The target was a bacterial transporter substrate-binding domain-containing protein, and the sequence used may represent just one domain of it. The site lay across a helix and the loop following it, bordered by neighbouring strands, loops and a second helical segment.

Target sequence: YYSNKLQFIAPKATKDFKTDAAYLKGKVSGAQRATLAGTYLEDKLPETEAKLYDTQENAYLDLTSGRLDGMLADKYVQYEWLKSKDGSAYEFKGD

Starting design, an antibody Fv: VH: QVQLQQPGAELVMPGASVKLSCKASGYDFLDFFMHWVKQRPGEGLEWIGEIHADYGYINDNQKFKGKATLTVDKSSSTAYMQLSSLTSEDSAVYYCARQGIVDGLNLGLAYWGQGTSVTVSS VL: DIQMTQSPSSLSASLGGKVTITCKASQDIYKRLAWYQHKPGKGPRLLIHYANKLQPGIPSRFSGSGSGRDYSFSISNLEPVDIATYYCLQTLSPFTFGAGTKLELK

In silico complex, binder last:
Amino acid sequence: YYSNKLQFIAPKATKDFKTDAAYLKGKVSGAQRATLAGTYLEDKLPETEAKLYDTQENAYLDLTSGRLDGMLADKYVQYEWLKSKDGSAYEFKGD
Amino acid sequence: QVQLQQPGAELVMPGASVKLSCKASGYDFLDFFMHWVKQRPGEGLEWIGEIHADYGYINDNQKFKGKATLTVDKSSSTAYMQLSSLTSEDSAVYYCARQGIVDGLNLGLAYWGQGTSVTVSS
Amino acid sequence: DIQMTQSPSSLSASLGGKVTITCKASQDIYKRLAWYQHKPGKGPRLLIHYANKLQPGIPSRFSGSGSGRDYSFSISNLEPVDIATYYCLQTLSPFTFGAGTKLELK
């Protein structure tokens, strides 16, 4: 398990967004199905409402449409997306 | 400013099809889903479905499967909904609406067209 | 699909009064709920998103609350311009409107 390669992103406007299980309870959290991120949500964060997507692009579409409170993915994938125009309202959350 | 332009009215024959248009302006059309909503006379609002203007991904209400087909024309910034096999139950006002996003938060359907009134003649 | 049960179907109220409308979802919708005002001949108007967040330009006499499956919407200090039909919309997916509440003045 390489969980230190995973990081949440969420809107910049959600300044108090935390990544612990207590905060994520009752939140809608996205990830790509059958990835380390998707597995982490299902195994380690069972009280979040996990939405799993066939592609990373579909997860980003739901994030930018405001359907997700945040999403978890590989830190490098997130970093590249955050540099794009679509990612400009979002930032890394937690560690 | 966000604007969604729809034709005012359509009169159509039972059994025919109609293709309703929604021309978008004032924003980057390719960045958003376009939604469609039905309202029969004297009845409430009913969500039909949504299409992403760039990627073409569709989520729809199962009730309208086979009835409504959603498409877009990227070059004209226009969304379309085709209604097939028209009956009197399809006589309604049909709205297009763009989802509102503020700081990454979903606002629901914040921007609406004025609606197209479809009348299926008997 | 998520069912939205909106109550009441109609209301009669006096100017300056207060009304409350409720929506109950068939499952938790995590505050993915919006409230709309709809007047004949116009497109619906978004009043409140994320259960309790007022849209810019909407008067503070409109308010929303709720979580889980149970949500409420209120208009205080009613004005003649508030005569309309009001709808809730769950936005978790797929979208579902409540049946609507028609507001009339006494």

All structures and outcomes described here were predicted by a model, and none was checked in an experiment. Residues are numbered sequentially along each chain, without an antibody numbering scheme.

At the start, heavy-chain H52, Y55 and Y57 gathered around target L61, while heavy-chain F33, Q99 and I101 surrounded target S65. Salt bridges joined heavy-chain E50 to target R67, heavy-chain D28 and D31 to target K85, and light-chain R32 to target D69. Each round tested replacements in the working design, the best one found up to that point.

## Round 1: Heavy-chain positions 55 and 105

Heavy-chain Y55K+L105K raised computed binding. In CDR-H2, Y55 had rested against target L61; lysine kept that contact and also reached target E57, forming a salt bridge. In CDR-H3, L105 had only grazed target G66, whereas lysine paired with target D69. The adjacent heavy-chain N106 gained a backbone-to-backbone hydrogen bond with target G66.

Both lysines thus placed a positive charge beside an acidic residue, a plausible source of the gain, although this round could not divide the credit. The pair was carried forward.

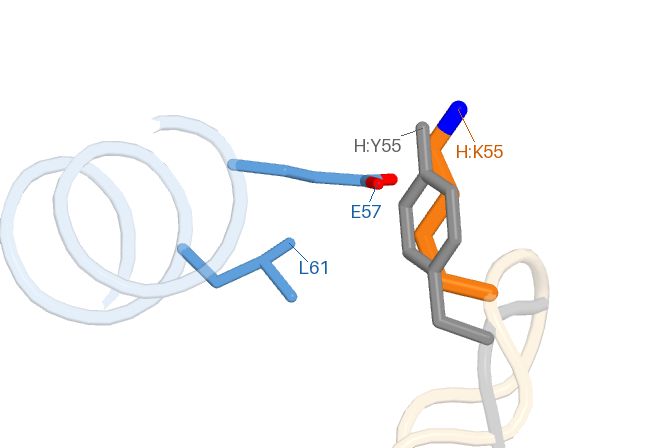
Heavy-chain Y55K beside target E57 and L61, with the old side chain in gray, the new one in orange and target residues in blue. The close-ups each come from a single predicted structure, whose polar contacts are dashed; only those that persist from model to model count as bonds in the text.

## Round 2: Heavy-chain position 105

With heavy-chain K105Y, the design ranked worse. Tyrosine exchanged the salt bridge to target D69 for a hydrogen bond to target T14. Light-chain F95 gained packing against target R67, but heavy-chain N106 lost its backbone bond to target G66. The new contacts apparently did not repay those losses, and lysine stayed.

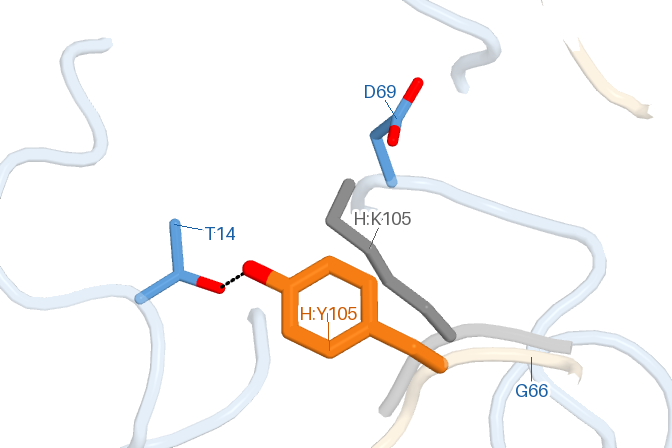
Heavy-chain K105Y with target T14, G66 and D69.

## Round 3: Light-chain position 30

Light-chain Y30L ranked better than the working design. This CDR-L1 tyrosine had covered target G26, V28 and E49 and formed a hydrogen bond to E49. Leucine retained only the packing against G26 and E49, and light-chain R32 and L92 also lost their packing against target V28.

These losses did not explain the improvement, though a smaller aliphatic group may have fitted the patch more easily than a ring. Leucine joined the working design.

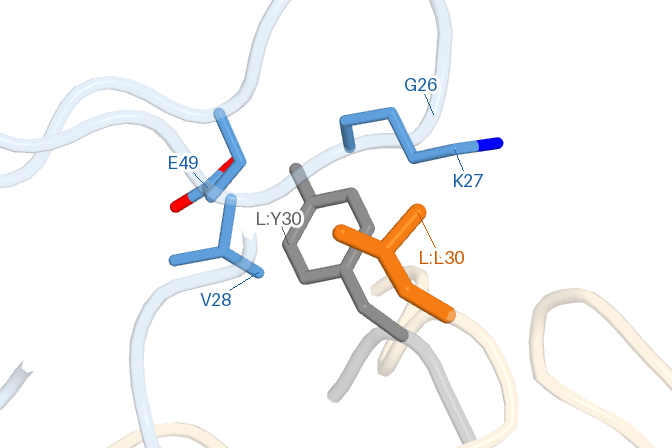
Light-chain Y30L with target G26, K27, V28 and E49.

## Round 4: Heavy-chain positions 57 and 101

After heavy-chain Y57R+I101L, computed binding went down. Y57 in CDR-H2 had lain against target N58; arginine instead met target G66 and hydrogen-bonded to the backbone of target T64. In CDR-H3, leucine lost the contact of I101 with target S65 and found no steady partner.

The binder also shifted, separating the like charges of heavy-chain D31 and target D86 but breaking the bond from the light-chain L92 backbone to target K51. Either replacement could have been responsible, and neither was kept.

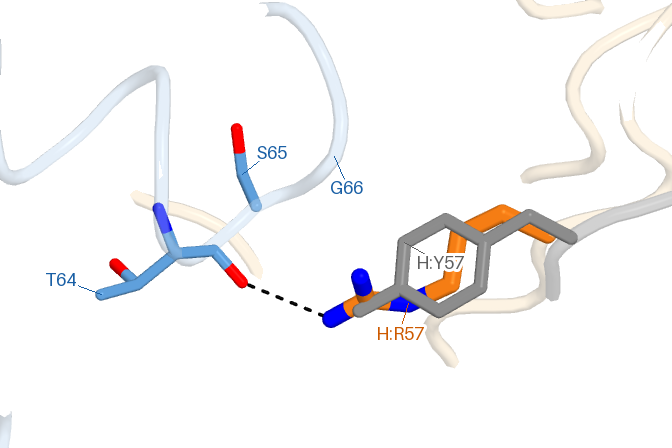
Heavy-chain Y57R near target T64, S65 and G66, with the old binder superimposed on the new pose.

## Round 5: Heavy-chain position 103

Heavy-chain D103Y, in CDR-H3, ranked worse. Both aspartate and tyrosine packed against target A13, so the contacts offered no clear cause. The ring may have been harder to accommodate while adding no new partner. Aspartate remained.

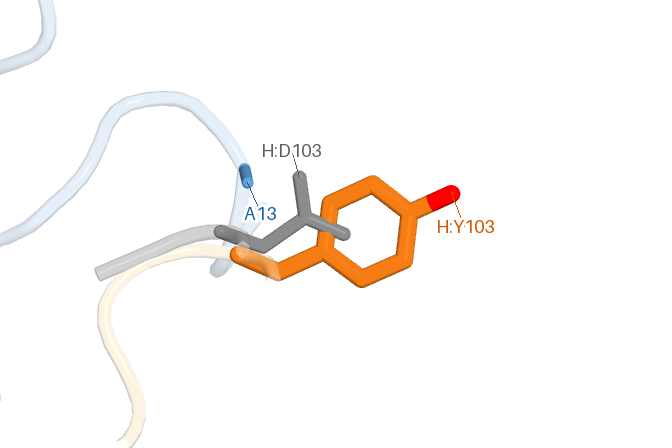
Heavy-chain D103Y beside target A13.

## Round 6: Heavy-chain position 105

Heavy-chain K105L restored the starting residue and lowered computed binding. In this comparison lysine only brushed target T14 and G66, without its earlier salt bridge, and leucine only brushed G66. Such faint contacts explained little, although attraction to nearby target D69 may have helped even without a fixed pairing. The reversal did show that lysine was favored over leucine in its own right, and it was retained.

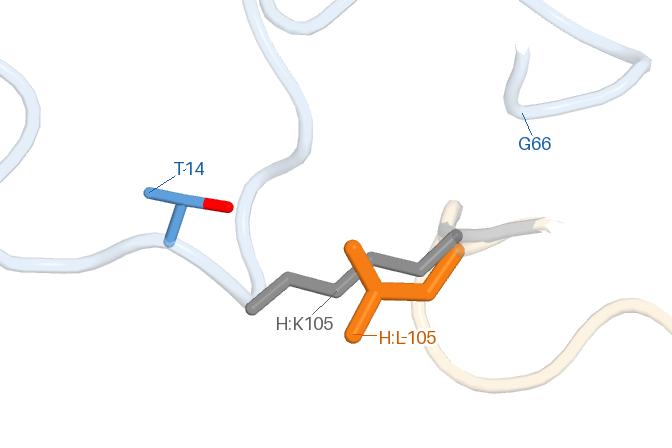
Heavy-chain K105L with target T14 and G66.

## Round 7: Heavy-chain position 103

Heavy-chain D103G left computed binding about the same. Packing against target A13 gave way to glancing contacts with target P11, A13 and T14. The aspartate side chain therefore seemed dispensable, suggesting that tyrosine had suffered from its bulk more than from the loss of charge. With nothing gained, the working design kept D103.

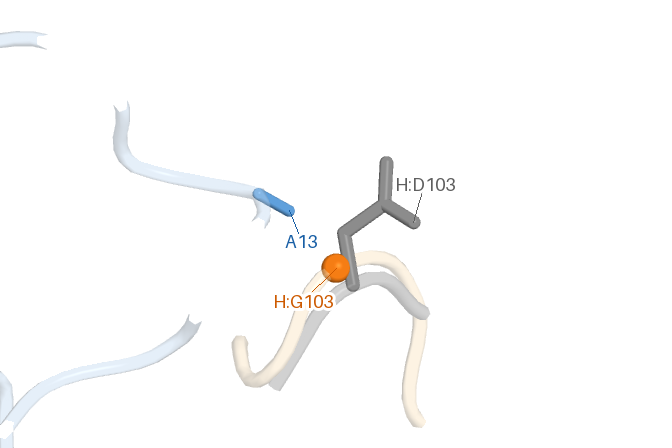
Heavy-chain D103G beside target A13.

## Round 8: Heavy-chain position 104

The heavy-chain replacement G104S ranked far worse. This CDR-H3 glycine had sat lightly against target P11, L63, G66, L68 and Y90, while serine skimmed target G66, L68 and D69 in a shifted pose. Heavy-chain L107 gained packing against target G66 and R67, but heavy-chain Q99 lost its hydrogen bond to R67, and heavy-chain I101 and D103 no longer packed against target S65 and A13, respectively.

Glycine permits backbone shapes that other residues resist, and it may have let the loop seat its neighbours properly. It was left in place.

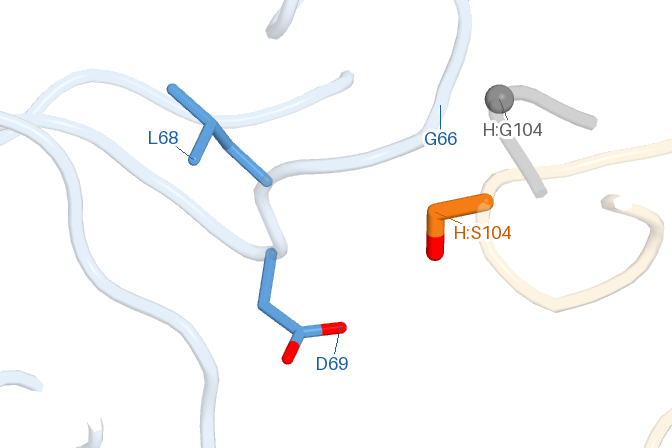
Heavy-chain G104S near target G66, L68 and D69, with the old binder superimposed on the new pose.

## Round 9: Light-chain position 30

Light-chain L30F brought computed binding down. Phenylalanine met target G26 and E49 as leucine had, and light-chain R32 regained packing against target V28, so no lost contact accounted for the decline. Both aromatic residues had now ranked below leucine, pointing to the ring more than the tyrosine hydroxyl as the likely drawback. Leucine stayed.

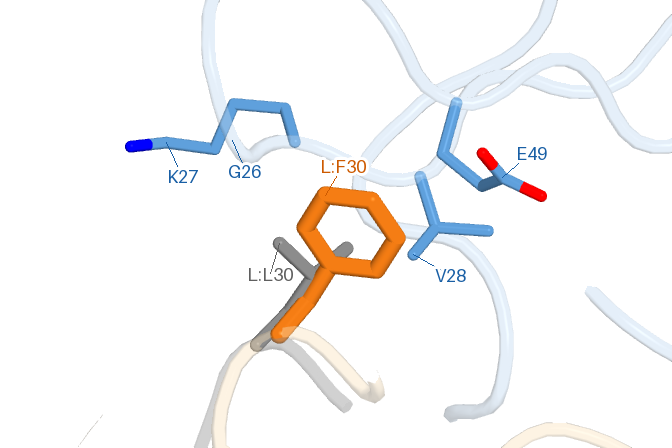
Light-chain L30F with target G26, K27, V28 and E49.

## Round 10: Heavy-chain position 33

With heavy-chain F33I, computed binding fell sharply. The CDR-H1 phenylalanine lay against target R67 in this comparison, whereas isoleucine packed against target S65. A flat ring offers a broad face that a shorter, branched side chain probably could not reproduce at the end of the target helix. The replacement was dropped.

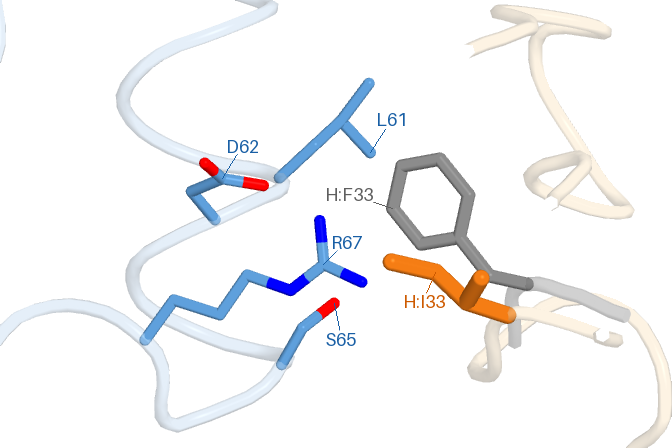
Heavy-chain F33I with target L61, D62, S65 and R67.

## Round 11: Heavy-chain position 35

Heavy-chain H35Y, also in CDR-H1, ranked far worse. Histidine had scarcely reached target R67, and tyrosine formed a hydrogen bond to it. Heavy-chain Q99, however, lost its own bond to that arginine and gained packing against target S65. The larger residue may have disturbed an established polar arrangement, although the exchange of bonds hardly explained so large a fall. Histidine was kept.

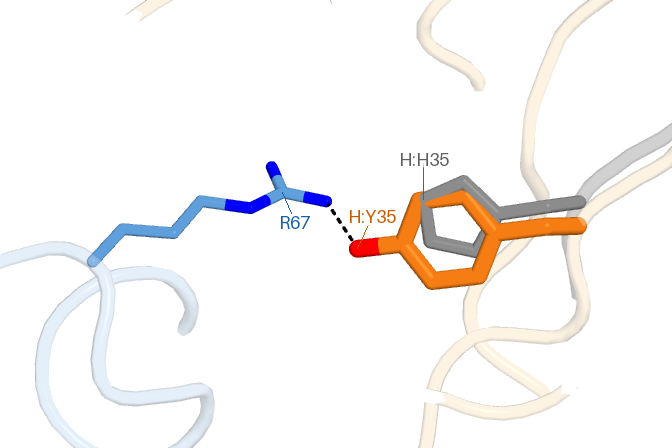
Heavy-chain H35Y beside target R67.

## Round 12: Heavy-chain position 55

Heavy-chain K55D sent computed binding steeply down. Lysine had packed against target E57 and L61 and formed a salt bridge with E57; aspartate retained only a faint touch on L61. Shortening the side chain removed packing, and reversing its charge probably turned attraction to the glutamate into repulsion. Lysine remained.

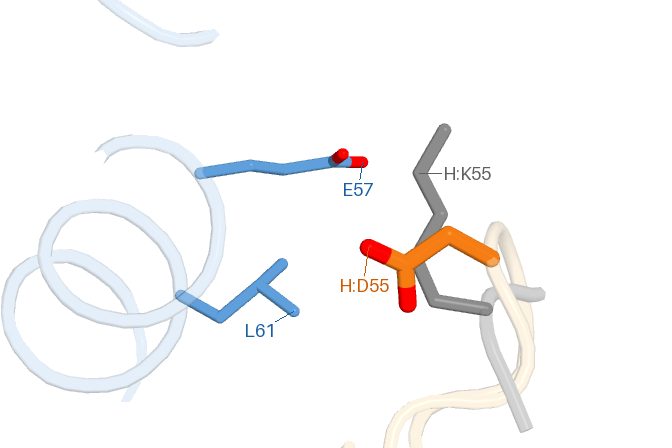
Heavy-chain K55D with target E57 and L61.

## Round 13: Heavy-chain position 106

After heavy-chain N106L, computed binding went up. This CDR-H3 position kept both its packing and its backbone-to-backbone hydrogen bond with target G66, while losing packing against target R67. No new contact explained the gain. One possibility was that leucine cost less to shield from water than an asparagine amide, while the hydrogen bond needed neither side chain. L106 was carried forward.

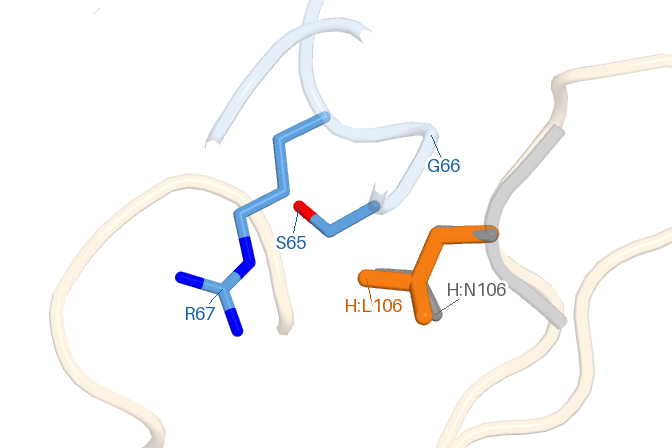
Heavy-chain N106L with target S65, G66 and R67.

## Round 14: Heavy-chain positions 33 and 55

The heavy-chain pair F33L+K55Q ranked far worse. F33 had packed against target S65, but leucine only grazed S65 and R67. Glutamine preserved the packing against target L61, the only contact K55 showed here. Elsewhere, heavy-chain Q99 lost its hydrogen bond to target R67, and heavy-chain K105 its salt bridge to target D69.

The result fitted a need for the ring at position 33, but the loss of charge at 55 could also have contributed. Both replacements were discarded.

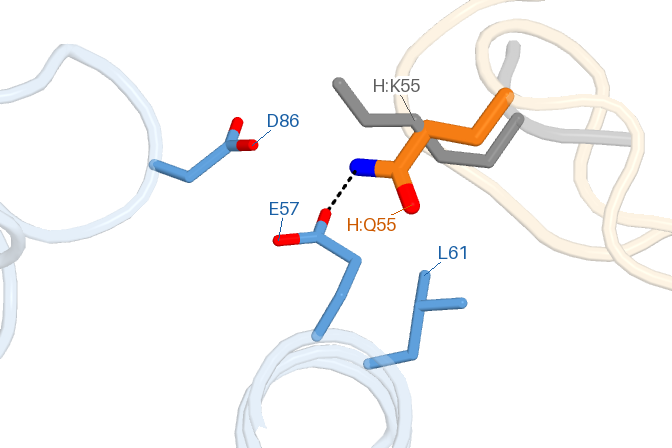
Heavy-chain K55Q with target E57, L61 and D86.

## Round 15: Light-chain position 32

Light-chain R32H lowered computed binding. The CDR-L1 arginine had formed a salt bridge with target D69, whereas histidine merely brushed target V28. Being shorter and mostly uncharged near neutral pH, histidine probably lacked both the reach and the charge for that pairing. Arginine stayed.

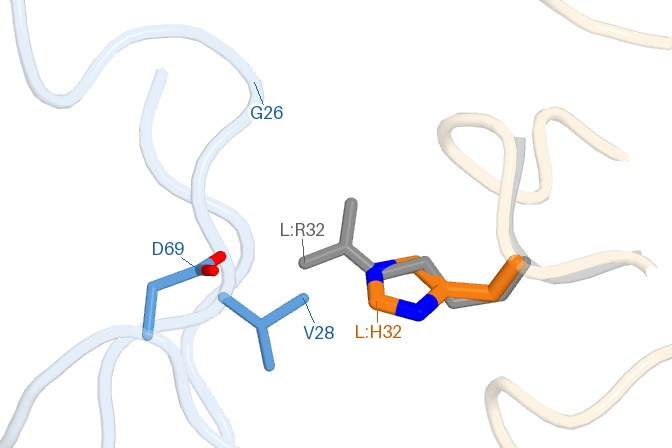
Light-chain R32H with target G26, V28 and D69.

## Round 16: Heavy-chain position 28

Heavy-chain D28Y ranked about level with the working design. The CDR-H1 aspartate's salt bridge to target K85 gave way to a marginal contact with the same residue. That bridge apparently contributed little, as often happens when water competes for the charges. The replacement was not adopted.

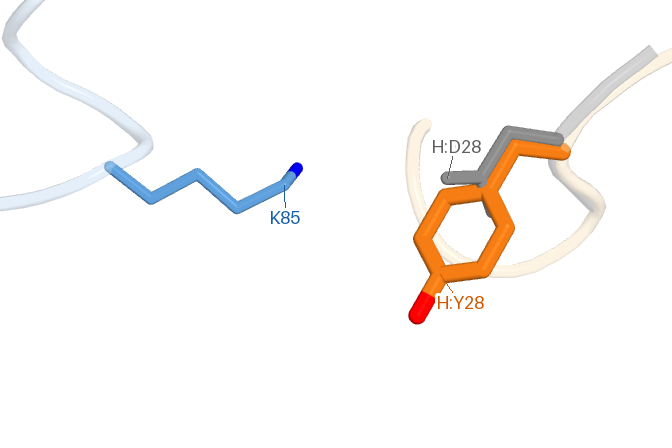
Heavy-chain D28Y beside target K85.

## Round 17: Heavy-chain 104 and light-chain 32

Heavy-chain G104N + light-chain R32K ranked worse. Asparagine turned glycine's light contacts into packing against target P11 and Y90, with a hydrogen bond to Y90. Lysine lost arginine's salt bridge to target D69 and only skimmed D69 and V28. Heavy-chain K55 gained packing against target E57, while heavy-chain Q99 lost its bond to target R67, as it had with serine at 104.

The two effects could not be separated, and neither replacement was kept. The decline was milder than with the smaller serine, which argued against simple crowding at position 104.

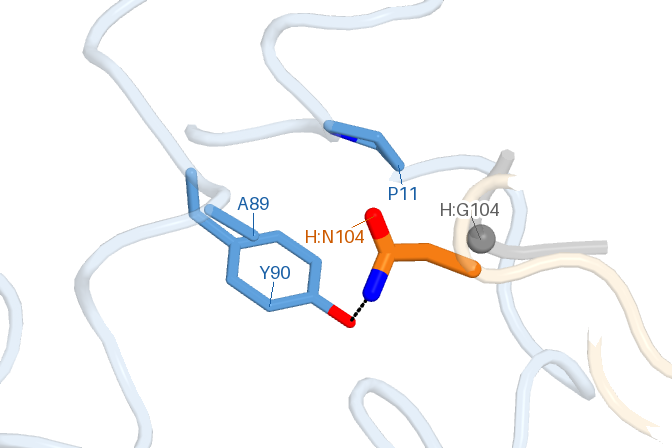
Heavy-chain G104N with target P11, A89 and Y90.

## Round 18: Light-chain position 92

With light-chain L92D, computed binding dropped by a large margin. In CDR-L3, a backbone hydrogen bond to target K51 gave way to a salt bridge with the same lysine. Light-chain R32 gained packing against target V28 and a bond to the backbone of target R67, while light-chain L30 lost its packing against target G66.

These changes did not readily explain the fall. Stripping water from the carboxylate may have cost more than the bridge returned. Leucine was retained.

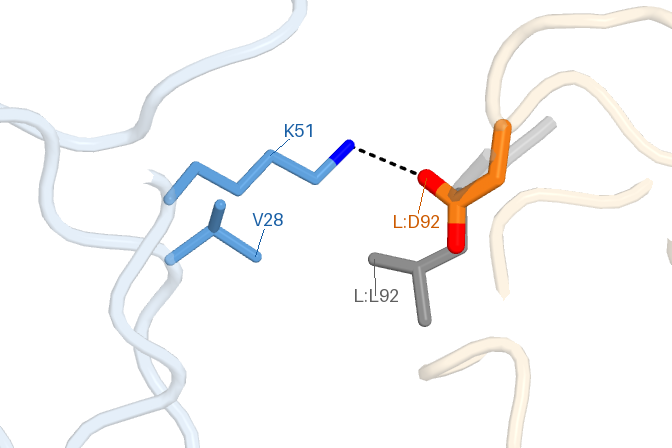
Light-chain L92D with target V28 and K51.

## The resulting design

The best design combined heavy-chain Y55K+L105K+N106L with light-chain Y30L. It ranked far better than the start, and its interface was predicted with confidence.

Final sequence: VH: QVQLQQPGAELVMPGASVKLSCKASGYDFLDFFMHWVKQRPGEGLEWIGEIHADKGYINDNQKFKGKATLTVDKSSSTAYMQLSSLTSEDSAVYYCARQGIVDGKLLGLAYWGQGTSVTVSS VL: DIQMTQSPSSLSASLGGKVTITCKASQDILKRLAWYQHKPGKGPRLLIHYANKLQPGIPSRFSGSGSGRDYSFSISNLEPVDIATYYCLQTLSPFTFGAGTKLELK

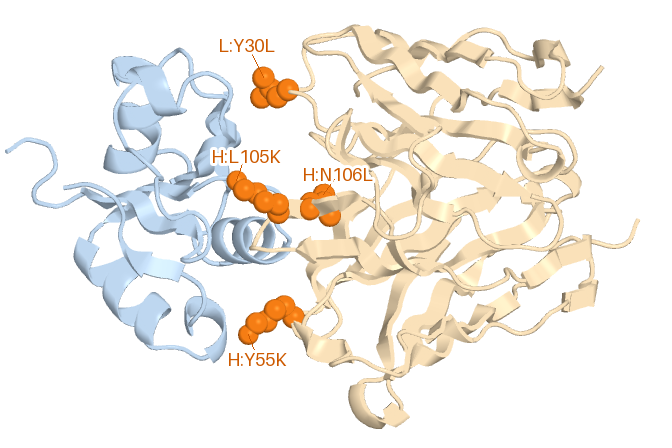
The whole final complex, with the target in pale blue, the binder in pale orange and side chains that differ from the start as orange spheres.

The predictions favored positive side chains facing the target's acidic residues: heavy-chain K105 and light-chain R32 near D69, and heavy-chain K55 against L61 near E57, although the E57 salt bridge was absent from the final model. Around target S65 to R67, they favored aromatic heavy-chain F33, glycine at heavy-chain 104, and leucine at heavy-chain 106 with its backbone bonded to G66. Leucine was also preferred at light-chain 30 and 92. Heavy-chain E50, H52, Y57, Q99 and I101 supplied further contacts but were never varied alone, while the acidic side chains at heavy-chain 28 and 103 appeared dispensable.

The predictions disfavored aspartate at heavy-chain 55 or light-chain 92, aromatic rings at light-chain 30, and tyrosine at heavy-chain 35, 103 or 105. Every variant that lost the hydrogen bond from heavy-chain Q99 to target R67 also ranked worse, suggesting that new contacts were a poor trade when they disturbed the modelled fit around that loop.